# A Helical Minibinder on a DUF192 Domain Protein

A phenylalanine on a β-strand lies at the center of this binding site, and two helices of the binder meet over it. Around it the target offers more aromatic rings, a few small residues and several positive charges, so a binder here needs both greasy and polar side chains, each in its proper place.

The target is a DUF192 domain-containing protein from *Ferroacidibacillus organovorans*. The binder is a minibinder of 66 residues.

Target sequence: MYMYKGDLLIAHDIHEARSFFQRLRGLTGVHRLSAHAGMYFNHCSAVHTFFMKIPIDIIFMDRSDEIVKVVECVPPGQFSYCRGAAKTLELQAGAARRMGIEPRDRLQFTELCVKAPVARELSFR

Starting binder sequence: NSEERYRAIVLLFMAFVFEVLGPDPTLEAVRKLIDDFMAEYGGLLTPENRERLQKINRQVLRQVAQ

The central phenylalanine is target Phe79. In the starting design, Met14, Val17 and Leu21 of the binder's helix 1 touched it, as did Val60 and Gln63 of helix 3. Elsewhere, helix 1 reached target Phe50 and Phe51, while the loop after it approached target Tyr81 and Arg83. All structures here are models, and whether each mutation helped or hurt binding was likewise computed, never tested by experiment.

## Two helices over Phe79 and Phe50

The first mutant carried p.Leu21Gln, near the end of helix 1, where the leucine had rested against target Phe79 and Tyr81. With p.Leu21Gln, the overall complex was predicted to be much more loosely bound, and the template stayed as it was. Gln21 made no lasting contact with the target, and binder Leu11 also lost its contact with target Leu24. A polar amide probably could not replace a greasy side chain beside two aromatic rings.

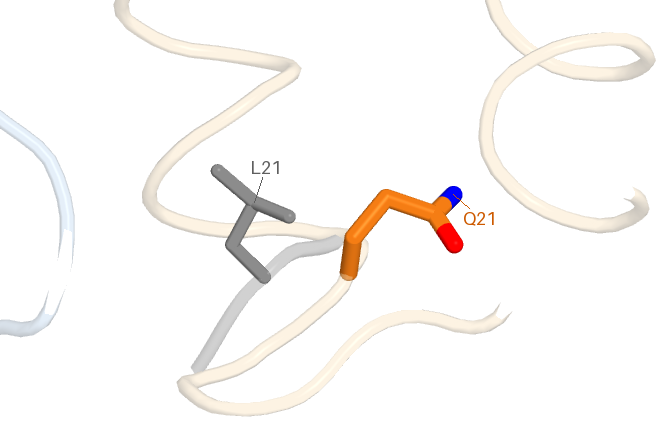
Close-up of p.Leu21Gln, with the old side chain in gray and the new one in orange; no target residue, which would be blue, is close enough to be drawn. Throughout, dashed lines are the polar contacts of just the one model drawn; the discussion ignores those that don't recur across predictions.

On helix 3, the next mutation was p.Ile56Leu. Ile56 had sat against target Phe50. The mutant was predicted to be a far poorer binder than the template, which was kept. Yet Leu56 still touched Phe50, so the contacts do not explain the size of the loss. The two side chains are equally greasy and differ only in where they branch, which hints that shape may matter here.

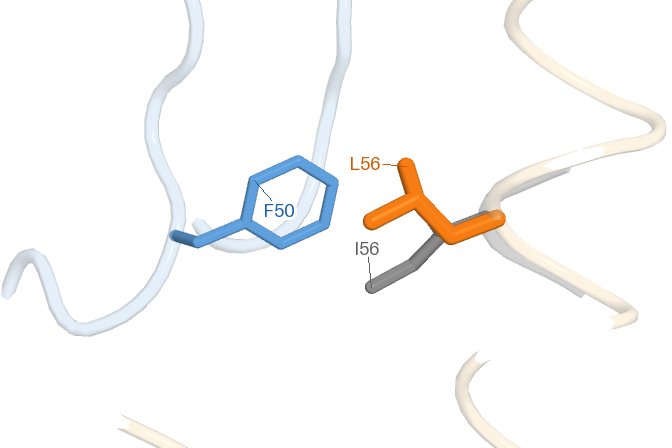
Close-up of p.Ile56Leu beside target Phe50.

Position 21 was then revisited with p.Leu21Ser, again replacing the leucine that touched target Phe79 and Tyr81. Benchmarked against the template, this variant ranked far lower for predicted binding and was not carried forward. Ser21 had no steady target contact. Neighboring binder residues made new ones: Glu19 touched target Phe20, Asp24 touched target Arg83, and the backbone of Pro23 hydrogen-bonded to target Tyr81. These evidently did not compensate, perhaps because serine is both small and polar.

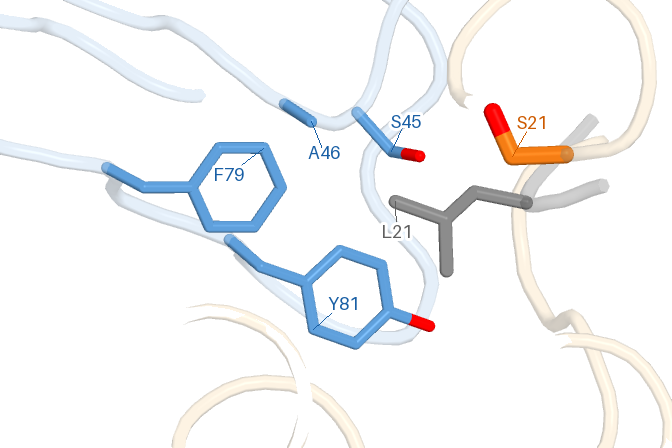
Close-up of p.Leu21Ser, with target Ser45, Ala46, Phe79 and Tyr81.

## The loop after helix 1 and the polar edge of helix 3

The mutation p.Pro25Lys fell in the loop after helix 1. Pro25 had touched target Tyr81, and its backbone had hydrogen-bonded to target Arg83. With lysine in its place, the overall complex was predicted to be about as tightly bound as before, and the template was retained. Lys25 gave up the Tyr81 contact but kept the backbone bond to Arg83, and the backbone of binder Pro23 added another to the same arginine. One loss and one gain may simply have balanced.

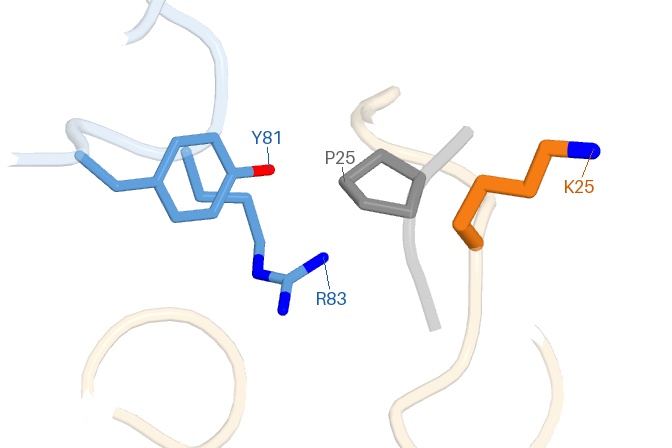
Close-up of p.Pro25Lys, with target Tyr81 and Arg83.

On helix 3, p.Gln63Asp replaced a glutamine that touched target Phe79 and Ser80 and whose side chain hydrogen-bonded to the backbone of target Tyr81. The mutant was, by prediction, a poorer binder than the template, which did not change. Asp63 kept the Phe79 contact and the hydrogen bond but lost Ser80. Aspartate is shorter than glutamine and carries a negative charge, and either difference could have contributed.

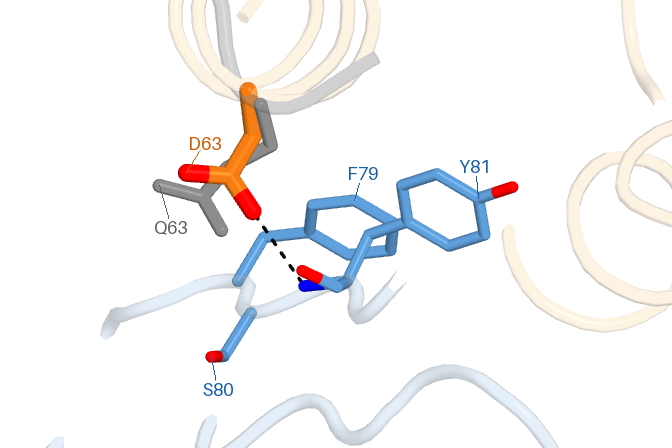
Close-up of p.Gln63Asp, with target Phe79, Ser80 and Tyr81.

## The middle of helix 1

Phe18 of the binder had lain against target Ala46 and His48, and p.Phe18Ile exchanged its ring for a smaller, branched side chain. Benchmarked against the template, the variant ranked higher for predicted binding and became the new template. Ile18 touched Ala46, Val47, His48 and Phe79 of the target. The side chain of binder Asp24 now hydrogen-bonded to target Tyr81 and to the backbone of target Gly84, although Leu21 lost Tyr81 and Pro25 lost its backbone bond to Arg83. The compact isoleucine may have fitted this strand better than the bulky ring.

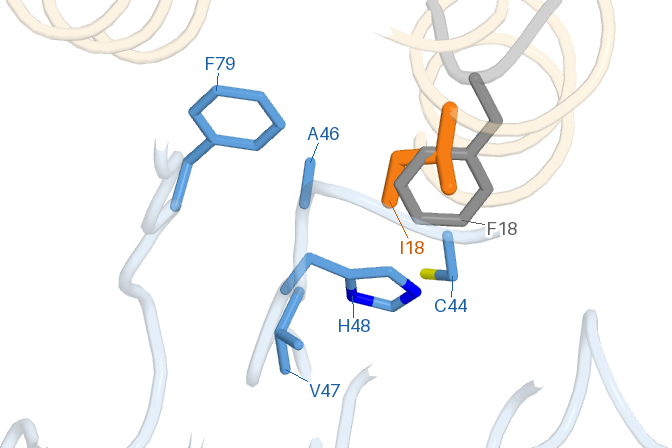
Close-up of p.Phe18Ile, with target Cys44, Ala46, Val47, His48 and Phe79.

With Ile18 in place, p.Gln63Ile again changed the glutamine on helix 3, which at this stage touched target Phe79 and hydrogen-bonded through its side chain to the backbone of Tyr81. With p.Gln63Ile, the overall complex was predicted to be more loosely bound, so the mutation was dropped. Ile63 kept Phe79 but could not make the hydrogen bond. Binder Leu21 regained Phe79 and Tyr81, while Ile18 lost His48 and Phe79. The missing hydrogen bond is a plausible reason for the decline.

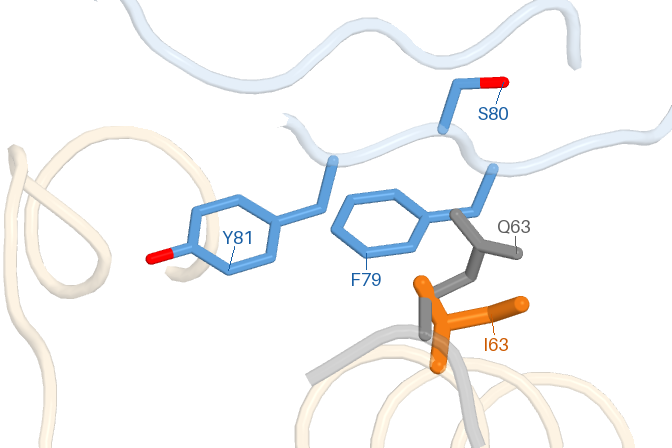
Close-up of p.Gln63Ile, with target Phe79, Ser80 and Tyr81.

The mutation p.Val10Gln lay farther up helix 1, where Val10 had rested on target Phe50 and Phe51. The mutant was predicted to be a much poorer binder than the template, which remained in use. Gln10 still touched both rings. Elsewhere, Leu21 gained Phe79 and Tyr81, but Asp24 lost its hydrogen bonds to Tyr81 and Gly84. Touching was apparently not enough: a polar amide is probably a poor partner for two phenylalanines.

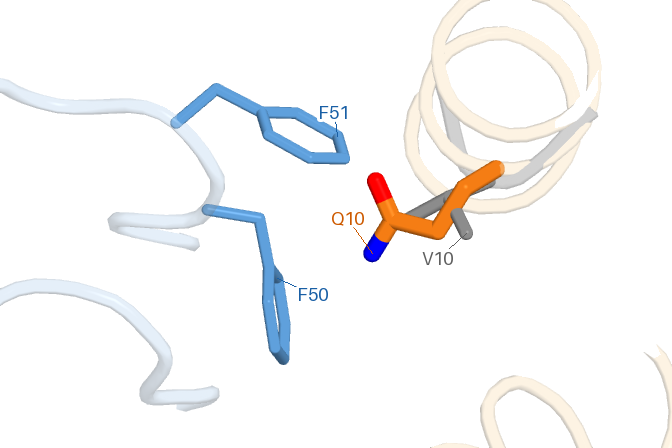
Close-up of p.Val10Gln, with target Phe50 and Phe51.

## The Tyr81 edge

In the loop, p.Pro25Gly removed the side chain that had touched target Tyr81. Benchmarked against the template, the variant ranked higher for predicted binding, and glycine was carried forward alongside Ile18. Gly25 itself hardly contacted Tyr81, but binder Leu21 now did. Against that, Ile18 lost His48 and Phe79, and Asp24 lost its hydrogen bond to Tyr81. The contacts alone do not account for the improvement; glycine's flexibility may have let the loop settle differently.

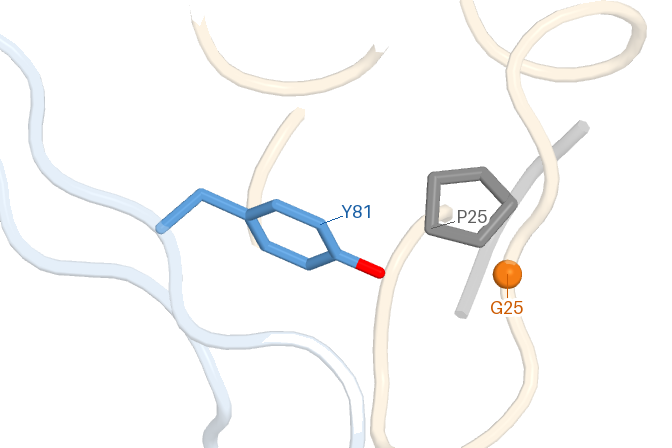
Close-up of p.Pro25Gly beside target Tyr81.

Gln63 of the new template touched target Phe79, and p.Gln63Met put a long, greasy side chain there instead. With p.Gln63Met, the overall complex was predicted to be more loosely bound, and the template was left alone. Met63 kept the Phe79 contact, and the backbone of Leu21 even gained a hydrogen bond to target Ser45. Nothing in the contacts explains the decline, though the loss of glutamine's polarity is a possible cause.

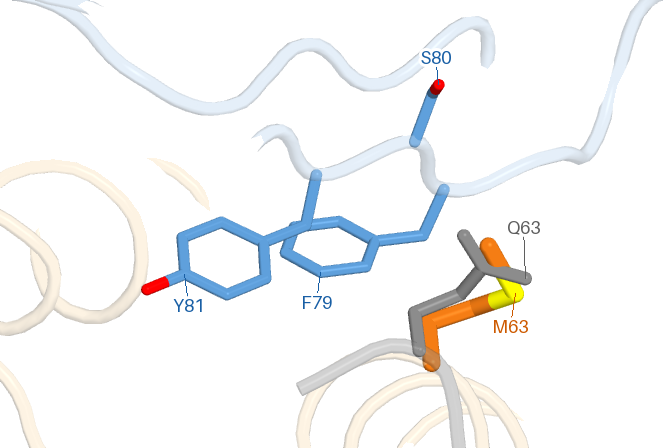
Close-up of p.Gln63Met, with target Phe79, Ser80 and Tyr81.

The mutation p.Ile18Lys returned to the middle of helix 1, where Ile18 now touched only target Ala46. The mutant was predicted to be on par with the template, and isoleucine was kept. Lys18 also touched Ala46. The backbone of Leu21 gained a hydrogen bond to Ser45, and Val10 lost Phe50. Lysine's long carbon chain could plausibly make the same modest contact, leaving little to separate the two.

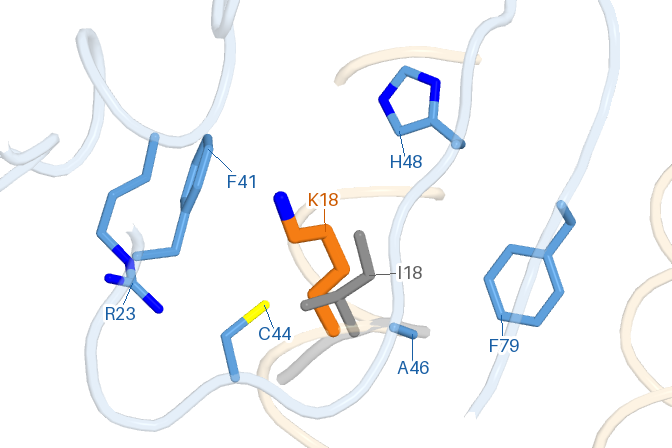
Close-up of p.Ile18Lys, with target Arg23, Phe41, Cys44, Ala46, His48 and Phe79.

An aromatic ring was tried on helix 3 with p.Gln63Phe, again at the residue touching target Phe79. Benchmarked against the template, this variant ranked far lower for predicted binding and was set aside. Phe63 still met Phe79, and the backbone of Leu21 gained a hydrogen bond to Ser45, but the side chain of binder Gln59 lost its hydrogen bond to the backbone of Phe79. The bulk of the new ring may have disturbed its neighbor.

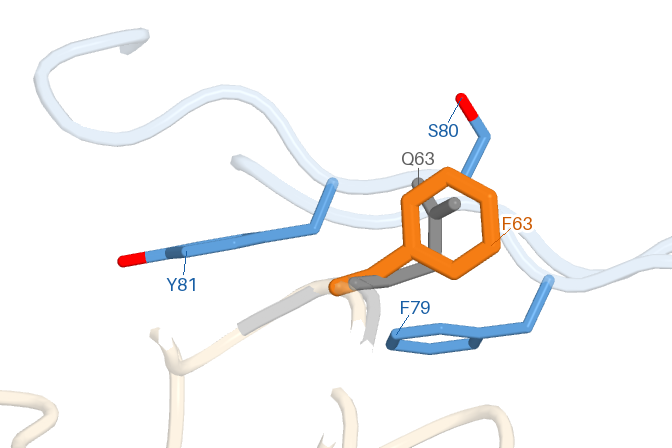
Close-up of p.Gln63Phe, with target Phe79, Ser80 and Tyr81.

One turn of helix 3 away from Val60, Val64 had touched target Tyr81, and its backbone had hydrogen-bonded to Arg83. The mutation p.Val64Ile added a single carbon. With it, the overall complex was predicted to be more tightly bound, and Ile64 joined Ile18 and Gly25 in the template. Ile64 reached Phe79 as well as Tyr81 and kept the backbone bond. Binder Phe16 gained target Phe20, while Val10 lost Phe50 and Gln59 lost its bond to the Phe79 backbone. The larger greasy surface between two aromatic residues likely helped.

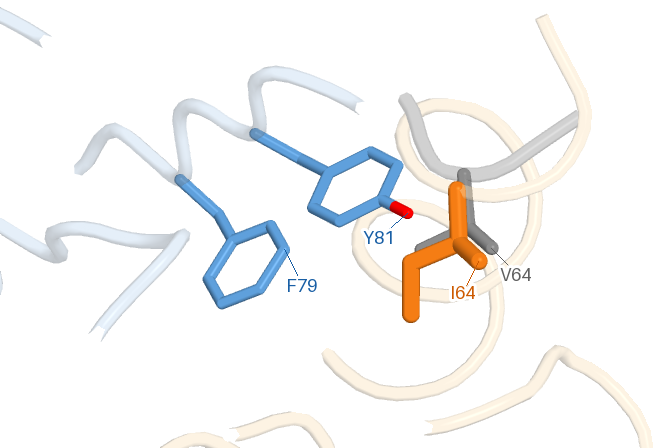
Close-up of p.Val64Ile, with target Phe79 and Tyr81.

## The turn beside His43 and Arg63

Just past helix 1, Pro23 touched target His43, Arg63 and Ala86. The mutation p.Pro23Glu placed a negative charge in this turn. The mutant was predicted to be a poorer binder than the template, which was unchanged. Glu23 made no steady contact, even with positively charged Arg63. The backbone of Gly22 lost its hydrogen bonds to target Ser45, and Phe16 lost Phe20, while Ile18 gained Val47. The flexible, charged side chain was apparently no substitute for a compact proline.

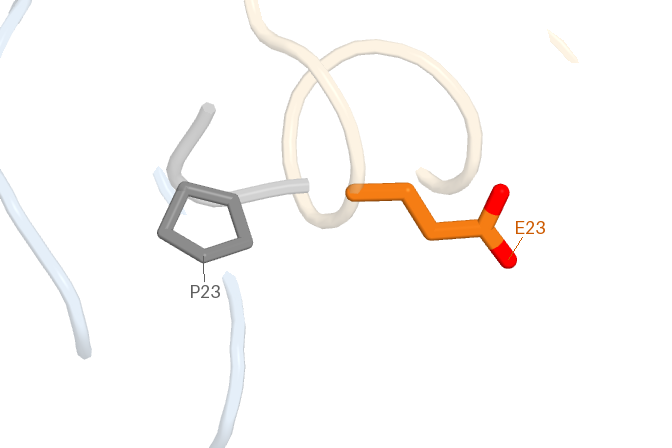
Close-up of p.Pro23Glu, with the old binder laid onto the new pose; no target residue is close enough to be drawn.

A small greasy residue followed at the same place, p.Pro23Val, replacing the proline that touched His43, Arg63 and Ala86. Benchmarked against the template, the variant ranked far lower for predicted binding, and proline stayed. Val23 held no steady contact. Binder Ala15 lost target Phe20 and Leu24, and Phe16 lost Phe20, despite gains by Val10 at Phe50, by the Gly25 backbone at Arg83 and by the Gln59 side chain at the Phe79 backbone. Greasiness alone evidently did not replace proline, whose rigidity may matter.

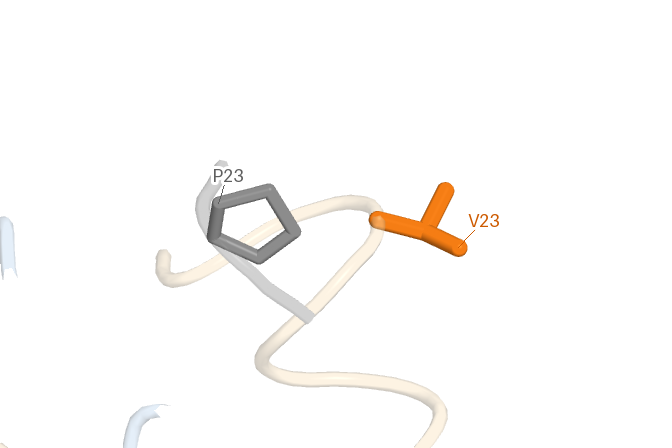
Close-up of p.Pro23Val, with the old binder laid onto the new pose; no target residue is close enough to be drawn.

Leu21, which now touched target Tyr81, was next exchanged for a positive charge by p.Leu21Lys. With p.Leu21Lys, the overall complex was predicted to be much more loosely bound, and leucine was retained. Lys21 had no steady contact. Ala15 lost Phe20 and Leu24, and Phe16 lost Phe20; Val10 gained Phe50, Ile18 gained His48, and the Gln59 side chain again bonded to the Phe79 backbone. A charged group probably suited this greasy spot badly.

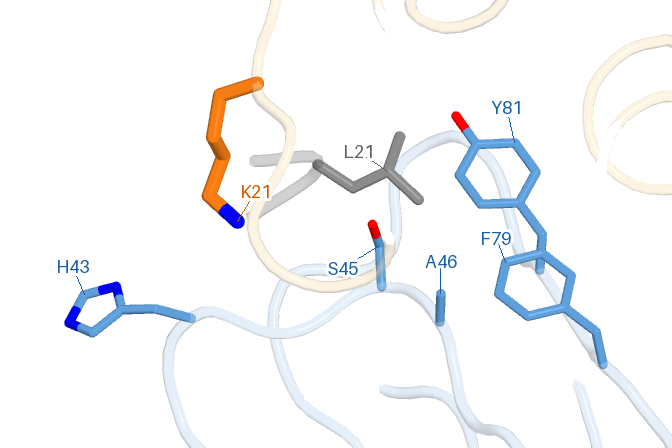
Close-up of p.Leu21Lys, with target His43, Ser45, Ala46, Phe79 and Tyr81.

The mutation p.Leu21Val kept position 21 greasy but made it smaller, again at the contact with target Tyr81. The mutant was predicted to be a poorer binder than the template, and leucine stayed. Val21 still touched Tyr81, and the backbones of Gly22 and Pro23 gained hydrogen bonds to that tyrosine. However, Gly22 lost its backbone-to-backbone bond with Ser45, Ala15 lost Leu24 and Phe16 lost Phe20, although Val10 gained Phe50. Valine may be too short to fill leucine's place.

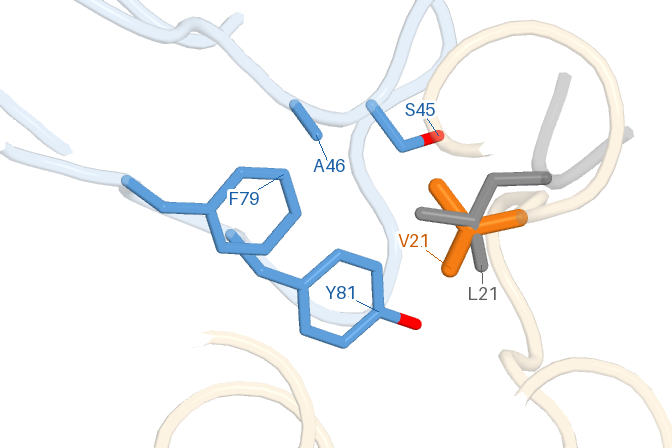
Close-up of p.Leu21Val, with target Ser45, Ala46, Phe79 and Tyr81.

Finally, p.Pro23Trp put a large aromatic ring where proline had touched His43, Arg63 and Ala86. Benchmarked against the template, it ranked lower for predicted binding and was not adopted. Trp23 kept only His43. The Gly22 backbone lost its hydrogen bonds to Ser45, and Asp24 lost its salt bridge with Arg63; Ile18 gained Val47, and the Gln66 backbone gained a bond to Arg83. The ring was probably too bulky for the turn.

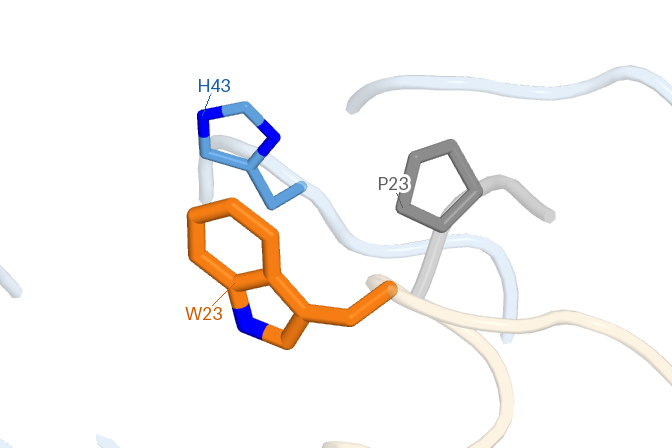
Close-up of p.Pro23Trp beside target His43, with the old binder laid onto the new pose.

## The finished interface

The best design was therefore the template carrying p.Phe18Ile/p.Pro25Gly/p.Val64Ile, predicted to bind far better than the starting design.

Final binder sequence: NSEERYRAIVLLFMAFVIEVLGPDGTLEAVRKLIDDFMAEYGGLLTPENRERLQKINRQVLRQIAQ

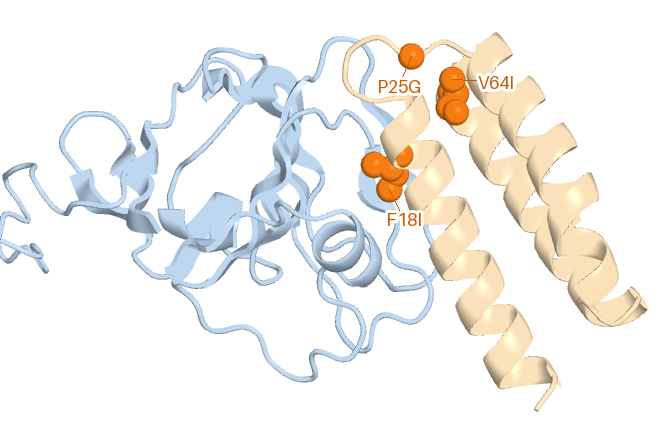
The whole final complex, with the target in pale blue, the binder in pale orange and the side chains that differ from the start as orange spheres.

## What this target wants from a binder

The predictions favor a greasy helix 1 across the aromatic patch. Position 21 needs leucine: glutamine, serine and lysine were all heavily penalized, and valine less so. Position 10, facing Phe51 and at times Phe50, favors valine over glutamine. Position 18 is more forgiving. Isoleucine was preferred to phenylalanine, but lysine later did about as well.

On helix 3, isoleucine is favored at position 56, against Phe50, and at position 64, between Phe79 and Tyr81. Position 63 favors glutamine, a neutral polar residue, even though it lies beside Phe79; aspartate, isoleucine, methionine and phenylalanine all scored worse, for reasons the contacts only partly show.

In the loop, proline is favored at position 23, where acidic, small greasy and large aromatic replacements all fell short. Position 25 tolerated lysine and improved with glycine, so a side chain there seems dispensable. Binder Glu19 and Asp24 form salt bridges with target Arg23 and Arg63 in the final model, which suits a site with positive charges, though neither residue was varied. Arg7, close to target Lys53, is a like-charge pairing that was also left untested.

The things to avoid are polar or charged side chains at positions 10 and 21, and bulk at positions 23 and 63.